# Tuning a minibinder against a DUF4406 protein

The target was a DUF4406 domain-containing protein from Bacteroidota. The site of interest lay across its helices, where nonpolar and charged side chains sit close together.

Target sequence: MKIYISGQITGLKEKEAKIYFDRAEKMLLEKGYNPVNPMRINPPIKNKSWKDYMIDDLRLLFDCEAIYLIDNWQMSKGARIEYYIAKELGMSIIETIE

Starting minibinder, 63 residues long: VPPSLRAERRLARYVRAARERGIPITRRFFDFALAAFDAGPDLSIEEFYESFYRDEFERLRRQ

This is the structural model for those sequences.
């Protein structure tokens, strides 16, 4: 199952956000899933706009079957947008893996 | 639905409709979709795309 990782980036230091996304990626790998980590695939680049990141990340989301929501996701406009798109596309919404 | 979430939901519906129609999600498409929220009442999916394509057609005509 290909799972897009979604969570807060804006409002956190880049290093802190990367820790949360990498941790989620490791956990999903350990459970036998196929995680898609947008912070690893589309890393921060100077002079790249928020909207350009969103467009690139949406391309990754469209290739996934499910979305995994990191606990902080509701605090992020980008993550909320990804959540509602996933809902409209009928993707599985995952907040916990057990 | 809280007012702060209405724009995100509307954008998601436009994106879904674009994907179903094979329309690329470009920076210009995303900017146009976001600007539609600031313009006032909700557009139907058809109204949104008619407006977007009319604007895109006019831009290409000027070339």
């Amino acid at each position: 199952m290909k799972i897009y990782i979604s969570g807060q980036i804006t409002g956190l230091k880049e290093k802190e956000a990367k820790i949360y996304f990498d941790r989620a990626e490791k956990m999903l790998l350990e459970k036998g899933y196929n995680p898609v980590n947008p912070m690893r695939i589309n890393p921060p680049i100077k002079n790249k706009s928020w909207k350009d990141y969103m467009i690139d990340d949406l391309r990754l989301l469209f290739d996934c079957e499910a979305i995994y929501l990191i606990d902080n996701w509701q605090m992020s406009k980008g993550a909320r947008i990804e959540y509602y798109i996933a809902k409209e596309l009928g993707m599985s919404i995952i907040e916990t893996i057990e | 639905v809280p007012p702060s979430l209405r724009a995100e939901r509307r954008l998601a519906r436009y994106v879904r409709a674009a994907r179903e129609r094979g329309i690329p999600i470009t920076r210009r498409f995303f900017d146009f979709a976001l600007a539609a929220f600031d313009a006032g009442p909700d557009l139907s999916i058809e109204e949104f795309y008619e407006s977007f394509y009319r604007d895109e057609f006019e831009r290409l005509r000027r070339q």

All structures and outcomes here came from computational prediction, not from measurement. Each step mutated the parent, meaning the best design so far, and was judged against it. Target residues are labelled as such, and all others belong to the binder.

## Binder helices 1 and 2 and their connecting loop

After L11A+T26D, the binder was predicted to lose affinity relative to the parent. These mutations shortened a nonpolar side chain in helix 1 and put an acid in the loop. Neither the starting design nor this variant could be placed reliably on the target, so contacts could not explain the loss. The pair was dropped.

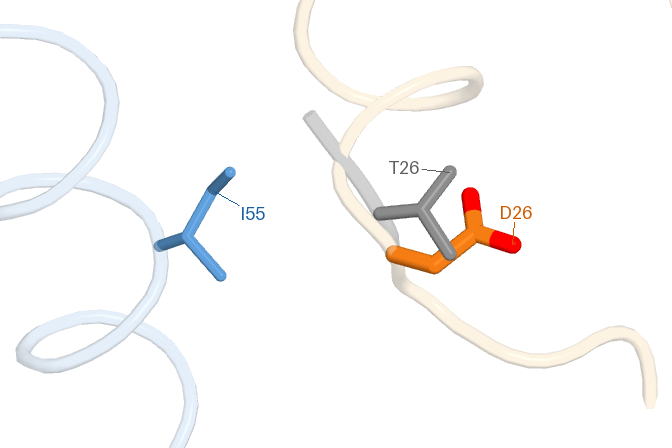
T26D is shown near target I55, with the old side chain gray, the new one orange and the target residue blue. Only one of the repeated predictions is pictured each time, with dashes for its possible hydrogen bonds; the text follows the consensus of the predictions, so the two can differ.

Predicted binding strength for the D31W variant seemed about level with the parent's. Trading a small acid in helix 2 for a large aromatic ring left the binding position uncertain, and D31 stayed.

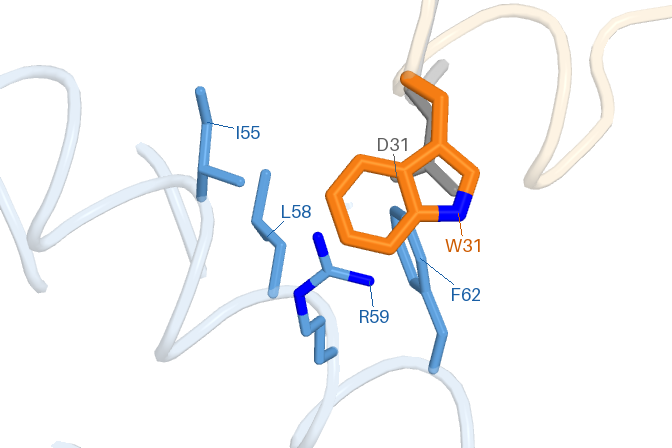
D31W is shown with target I55, L58, R59 and F62, the old binder laid onto the new pose.

In mutant A12W+R27H, predicted target binding was diminished. Helix 1 gained bulk and helix 2 lost a positive charge, but without a trustworthy model of the complex, neither change could be blamed. Both were discarded.

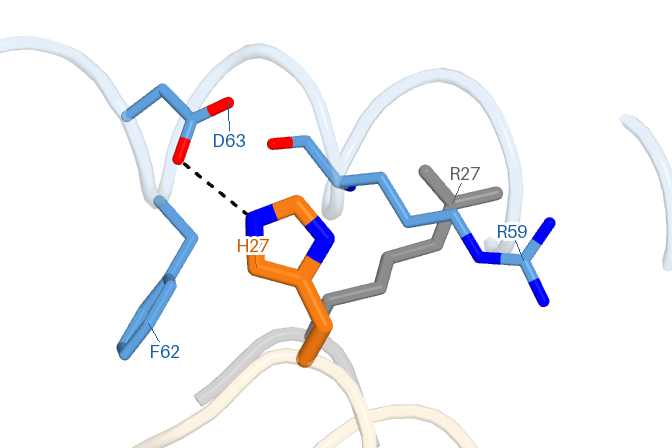
R27H appears with target R59, F62 and D63, the old binder superimposed on the new pose.

The computed change in binding for V15K+L34Q was a decrease. Nonpolar residues in helices 1 and 2 became charged and polar, respectively. This may have removed useful hydrophobic surface, though there were no dependable contacts to confirm it. The parent was retained.

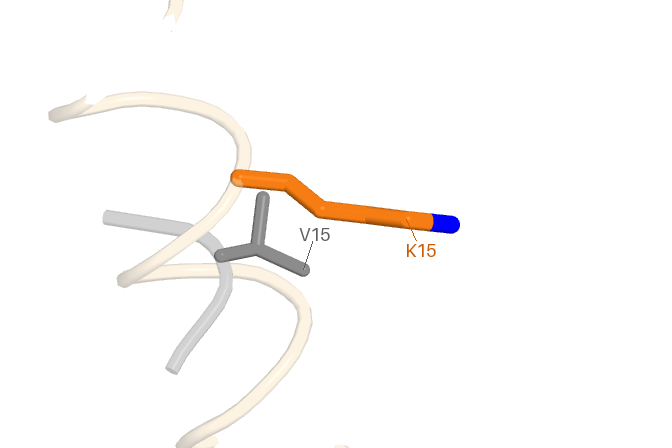
V15K is shown with the old binder laid onto the new pose and no target residue near enough to draw.

With R9A+R16K+I25E, the binder showed lower modelled affinity than the parent. Helix 1 gave up two arginines, and a nonpolar loop residue became acidic. The binder's placement remained too uncertain to suggest a cause, and the set was rejected.

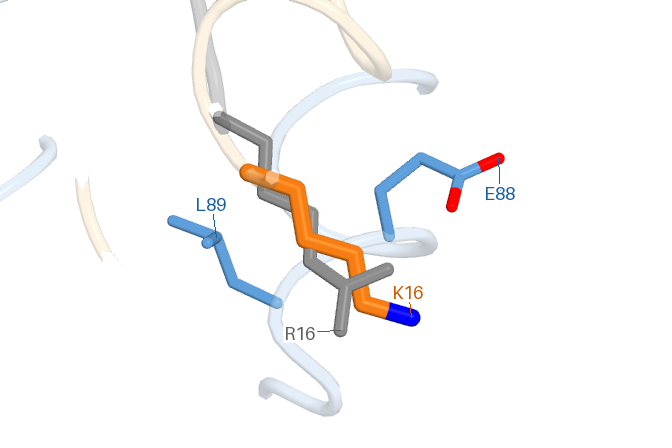
R16K is shown beside target E88 and L89.

Binding of the R9V+R19L variant was predicted to be roughly as strong as the parent's. Replacing two helix 1 arginines with nonpolar residues produced no well-defined complex, so the starting design remained the parent.

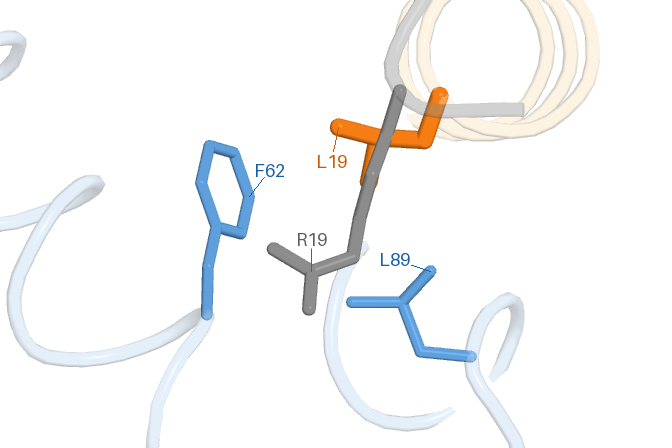
R19L is shown beside target F62 and L89.

In mutant F30L, predicted target binding was greatly enhanced. The binder now took up a well-defined position, with L30 in helix 2 nestled against target I55, L58 and F62. Leucine is hydrophobic like phenylalanine, but smaller and branched, and it probably fitted this patch where the rigid ring could not. Because the mutation came alone, it could be credited with the gain. This variant became the parent.

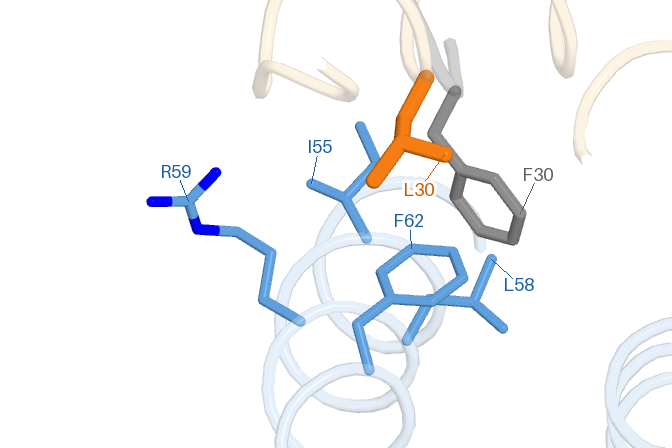
F30L appears among target I55, L58, R59 and F62, the old binder laid onto the new pose.

## The surfaces facing target K51, Y84 and E88

For R16Y+D31Y+L34D, the computed change in binding was a large decrease. In the parent, R16 in helix 1 lay against target E88 and formed a salt bridge with it. In helix 2, D31 paired with target K51, while L34 rested on target K51, M54 and I55. The variant no longer docked convincingly and was discarded. Removing both charge pairs and putting an acid against largely nonpolar surface could each have contributed.

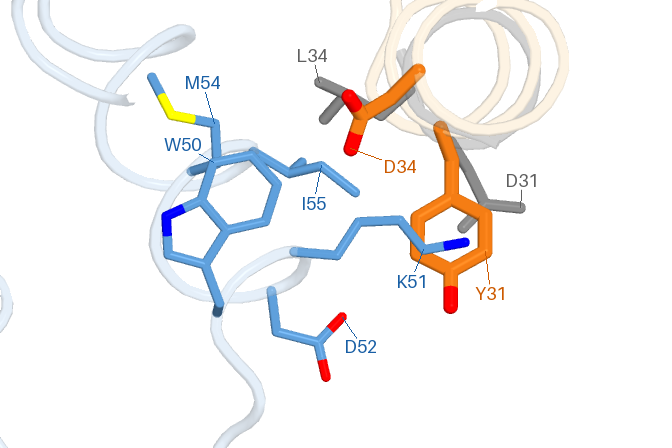
L34D and D31Y appear with target W50, K51, D52, M54 and I55, the variant laid onto the earlier design's pose.

After L5E+A12V, predicted affinity fell far below the parent's. Both positions lay in helix 1, where L5 had only grazed target R80 and A12 had sat against target Y84, I85 and E88. The variant had no reliable placement and was dropped. Valine's branched side chain may have crowded a space suited to alanine, although this step could not separate the two mutations.

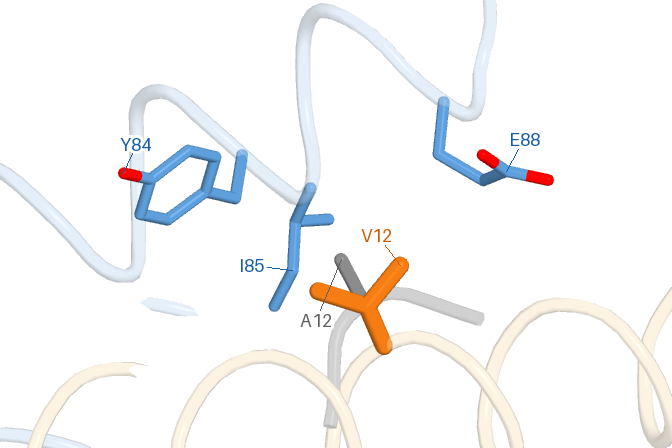
A12V is shown with target Y84, I85 and E88.

Modelled binding strength for the E8L+V15M+A35K variant seemed lower than the parent's. In helix 1, E8 had contacted target R80, I81 and Y84 and formed a salt bridge with that arginine, whereas L8 reached only target I81. M15 kept valine's contacts with target F62, I85 and L89. In helix 2, K35 merely brushed target K51, as alanine had, but now brought a like charge near it.

Elsewhere, P2 and P3 met target W50, R19 hydrogen-bonded to the backbone of target F62, and R27 no longer sat near the similarly charged target R59. However, L11 lost contact with target I81, and L30 with target F62. The lost packing may have outweighed the gains, and the parent stayed.

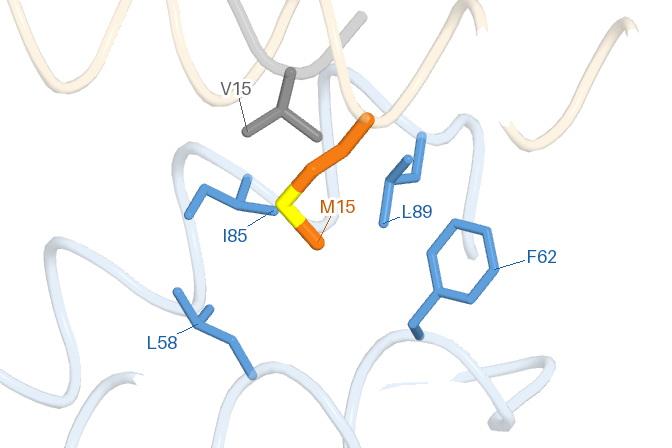
V15M is shown with target L58, F62, I85 and L89.

## The start of binder helix 1 and target R80

In mutant E8I+R9M, predicted target binding was sharply diminished. The pair removed the E8 salt bridge to target R80 and replaced R9, which had leaned on target Y84. With no credible complex left to inspect, the loss of a charged anchor for this end of helix 1 was only a possible cause. The variant was set aside.

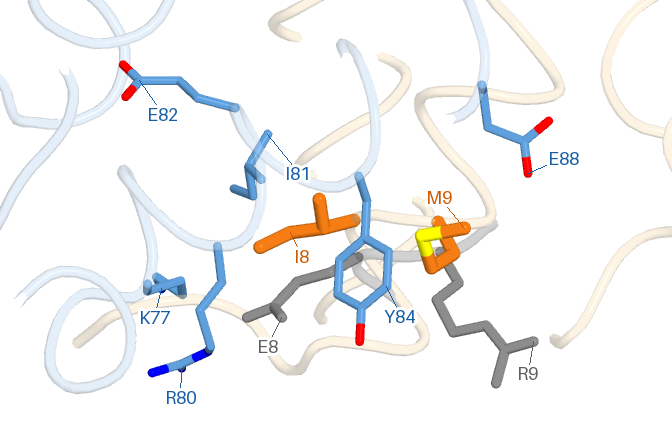
E8I and R9M appear with target K77, R80, I81, E82, Y84 and E88, the variant laid onto the earlier design's pose.

The computed change in binding for L5E+I25L was an increase. Where L5 had hardly reached the target, E5 lay against target R80 and Y84 and hydrogen-bonded to the tyrosine, although E8 stopped packing against target R80. In the loop, L25 touched target F62 just as isoleucine had. The new E5 contacts offered a plausible but unproven explanation, and both mutations were carried forward. The result also pointed to A12V as the likelier source of the earlier loss with L5E+A12V.

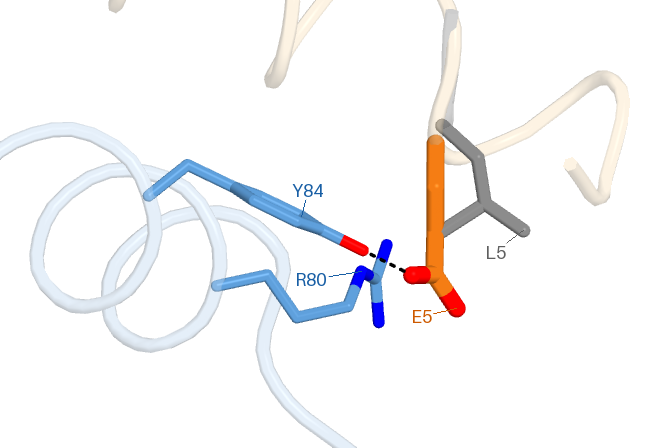
L5E is shown beside target R80 and Y84.

After S4E+E8I+R9M+F37M, the binder showed a predicted gain in affinity over the parent. S4 had made no lasting contact, but E4 reached target K77 and formed a salt bridge with target R80. I8 gave up glutamate's salt bridge while covering target R80, I81 and Y84, and M9 kept the contact with target Y84. In helix 2, M37 touched target I81, whereas F37 had also touched target K77.

Nearby, E5 exchanged its hydrogen bond and its packing against target R80 for a salt bridge with that arginine. D38 paired with target K77, and L11 lost contact with target I81. All four mutations were kept. E8I+R9M had thus fared very differently in a new setting, perhaps because E4 and E5 now supplied the negative charge once provided by E8.

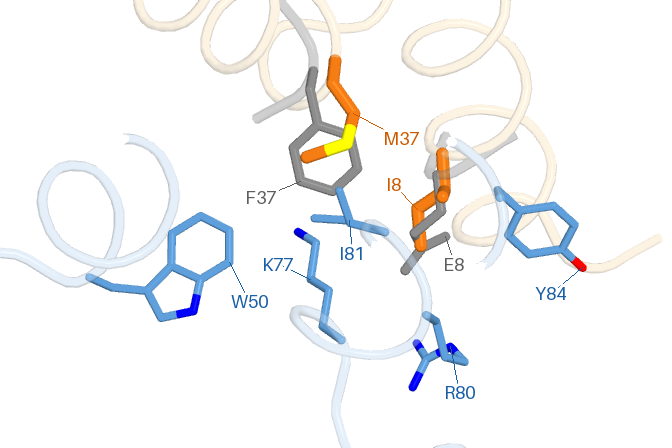
E8I and F37M are shown with target W50, K77, R80, I81 and Y84.

## The end of binder helix 2 and the scaffold beyond

Predicted binding strength for the A35D+P41L+I45D variant was higher than the parent's. A35 had only skimmed target K51, but D35 formed a salt bridge with it, and M37 gained contact with target K77. Position 41 in a loop and position 45 in helix 3 had no consistent target contact before or after. The new charge pair was the most visible explanation, though it was never tested alone. All three mutations joined the parent.

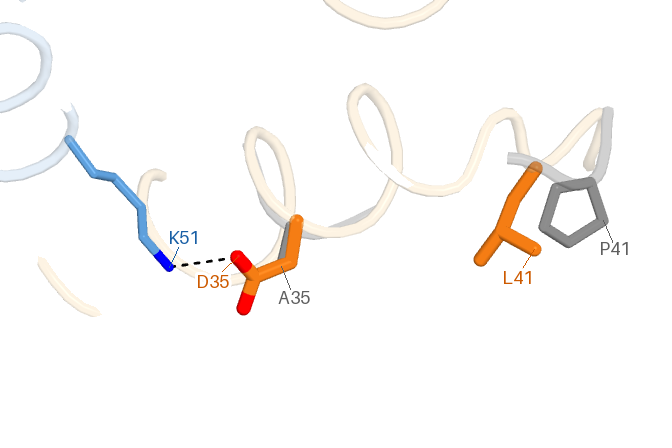
A35D and P41L are shown with target K51.

In mutant A36V+Y49F, modelled target binding was enhanced. Neither position 36 in helix 2 nor position 49 in helix 3 steadily engaged the target in either design, so contacts did not explain the gain. The more hydrophobic side chains might have helped the binder's own packing. Both were carried forward.

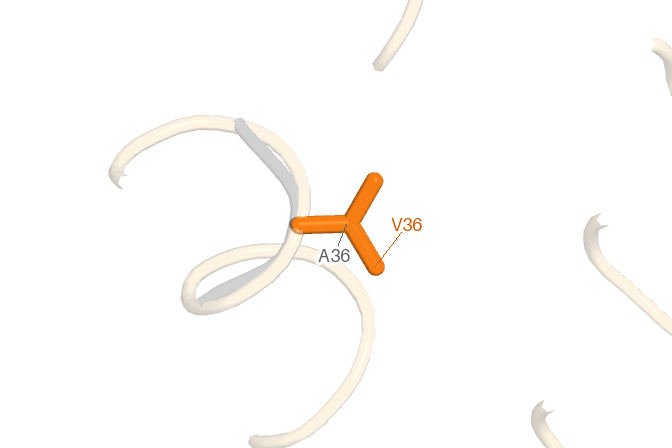
A36V is shown with no target residue close enough to draw.

## Binder side chains around target R80 and Y84

For E5I+I8E, the computed change in binding was negligible. I5 lost glutamate's salt bridge to target R80 but lay against target R80 and Y84. E8 kept isoleucine's contacts with target R80, I81 and Y84 and took over the salt bridge. Moving the acid one helical turn appeared to be an even trade, and the parent was retained.

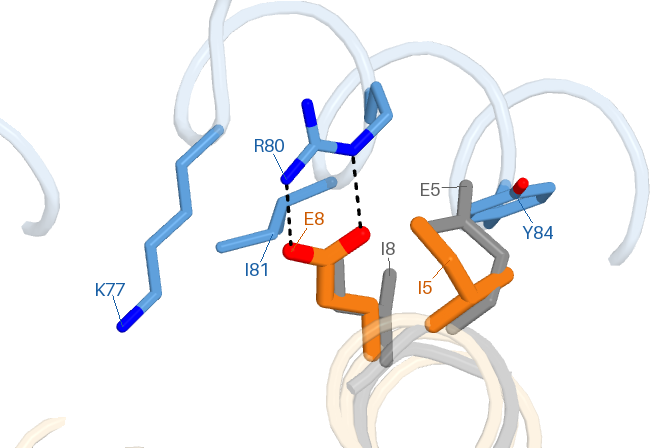
I8E and E5I are shown with target K77, R80, I81 and Y84.

After E5I+M9Q+T26D+F49Q, predicted affinity was about on a par with the parent's. I5 and Q9 both kept contact with target Y84, although the salt bridge from position 5 to target R80 disappeared. T26 had lightly touched target R59, while D26 made no persistent contact, and position 49 stayed out of the interface. L11 gained contact with target I85. The remaining acid, E4, may have been enough for target R80, but offsetting effects were also possible. These mutations were not adopted.

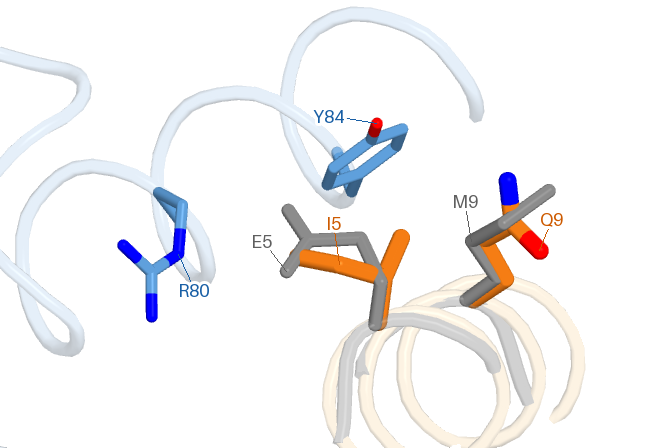
E5I and M9Q are shown beside target R80 and Y84.

## The interface as a whole

The best design was the one completed by A36V+Y49F. Relative to the start, it carried S4E+L5E+E8I+R9M+I25L+F30L+A35D+A36V+F37M+P41L+I45D+Y49F. It was predicted to bind far better, with a confidently modelled interface.

Final sequence: VPPEERAIMRLARYVRAARERGIPLTRRFLDFALDVMDAGLDLSDEEFFESFYRDEFERLRRQ

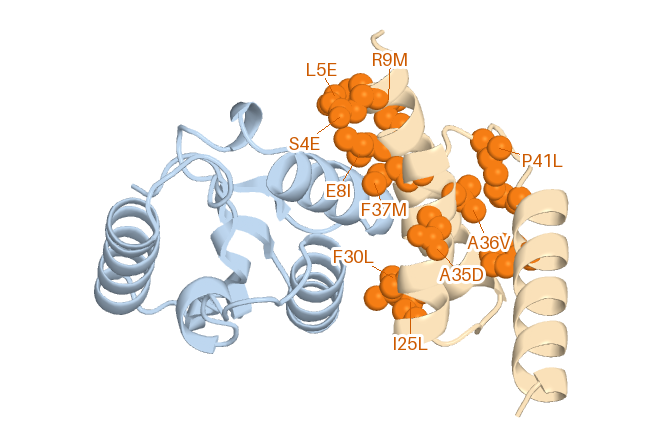
The whole final complex is shown with the target pale blue, the binder pale orange and side chains that differ from the start as orange spheres.

The predictions favored a hydrophobic center with carefully sized side chains. The clearest preference was leucine over phenylalanine at position 30, against target I55, L58 and F62. Around it, L34 covered target M54 and I55, V15 met target F62, I85 and L89, and the small A12 fitted against target Y84 and I85. I8 and M37 contacted target I81, while L25 touched target F62 and made a backbone hydrogen bond to target R59.

At the rim, the predictions favored complementary charges. Acids at positions 31 and 35 faced target K51, D38 and E4 faced target K77, and E4 and E5 faced target R80, with position 8 able to stand in for position 5. R16 paired with target E88, and R27 with target D52 and D56.

The predictions disfavored variants that enlarged position 12, put polar or charged residues at 15 and 34, removed the charge pairs at 16 and 31, or left target R80 without an acidic partner. Those changes came in combinations, so each is a caution rather than a rule.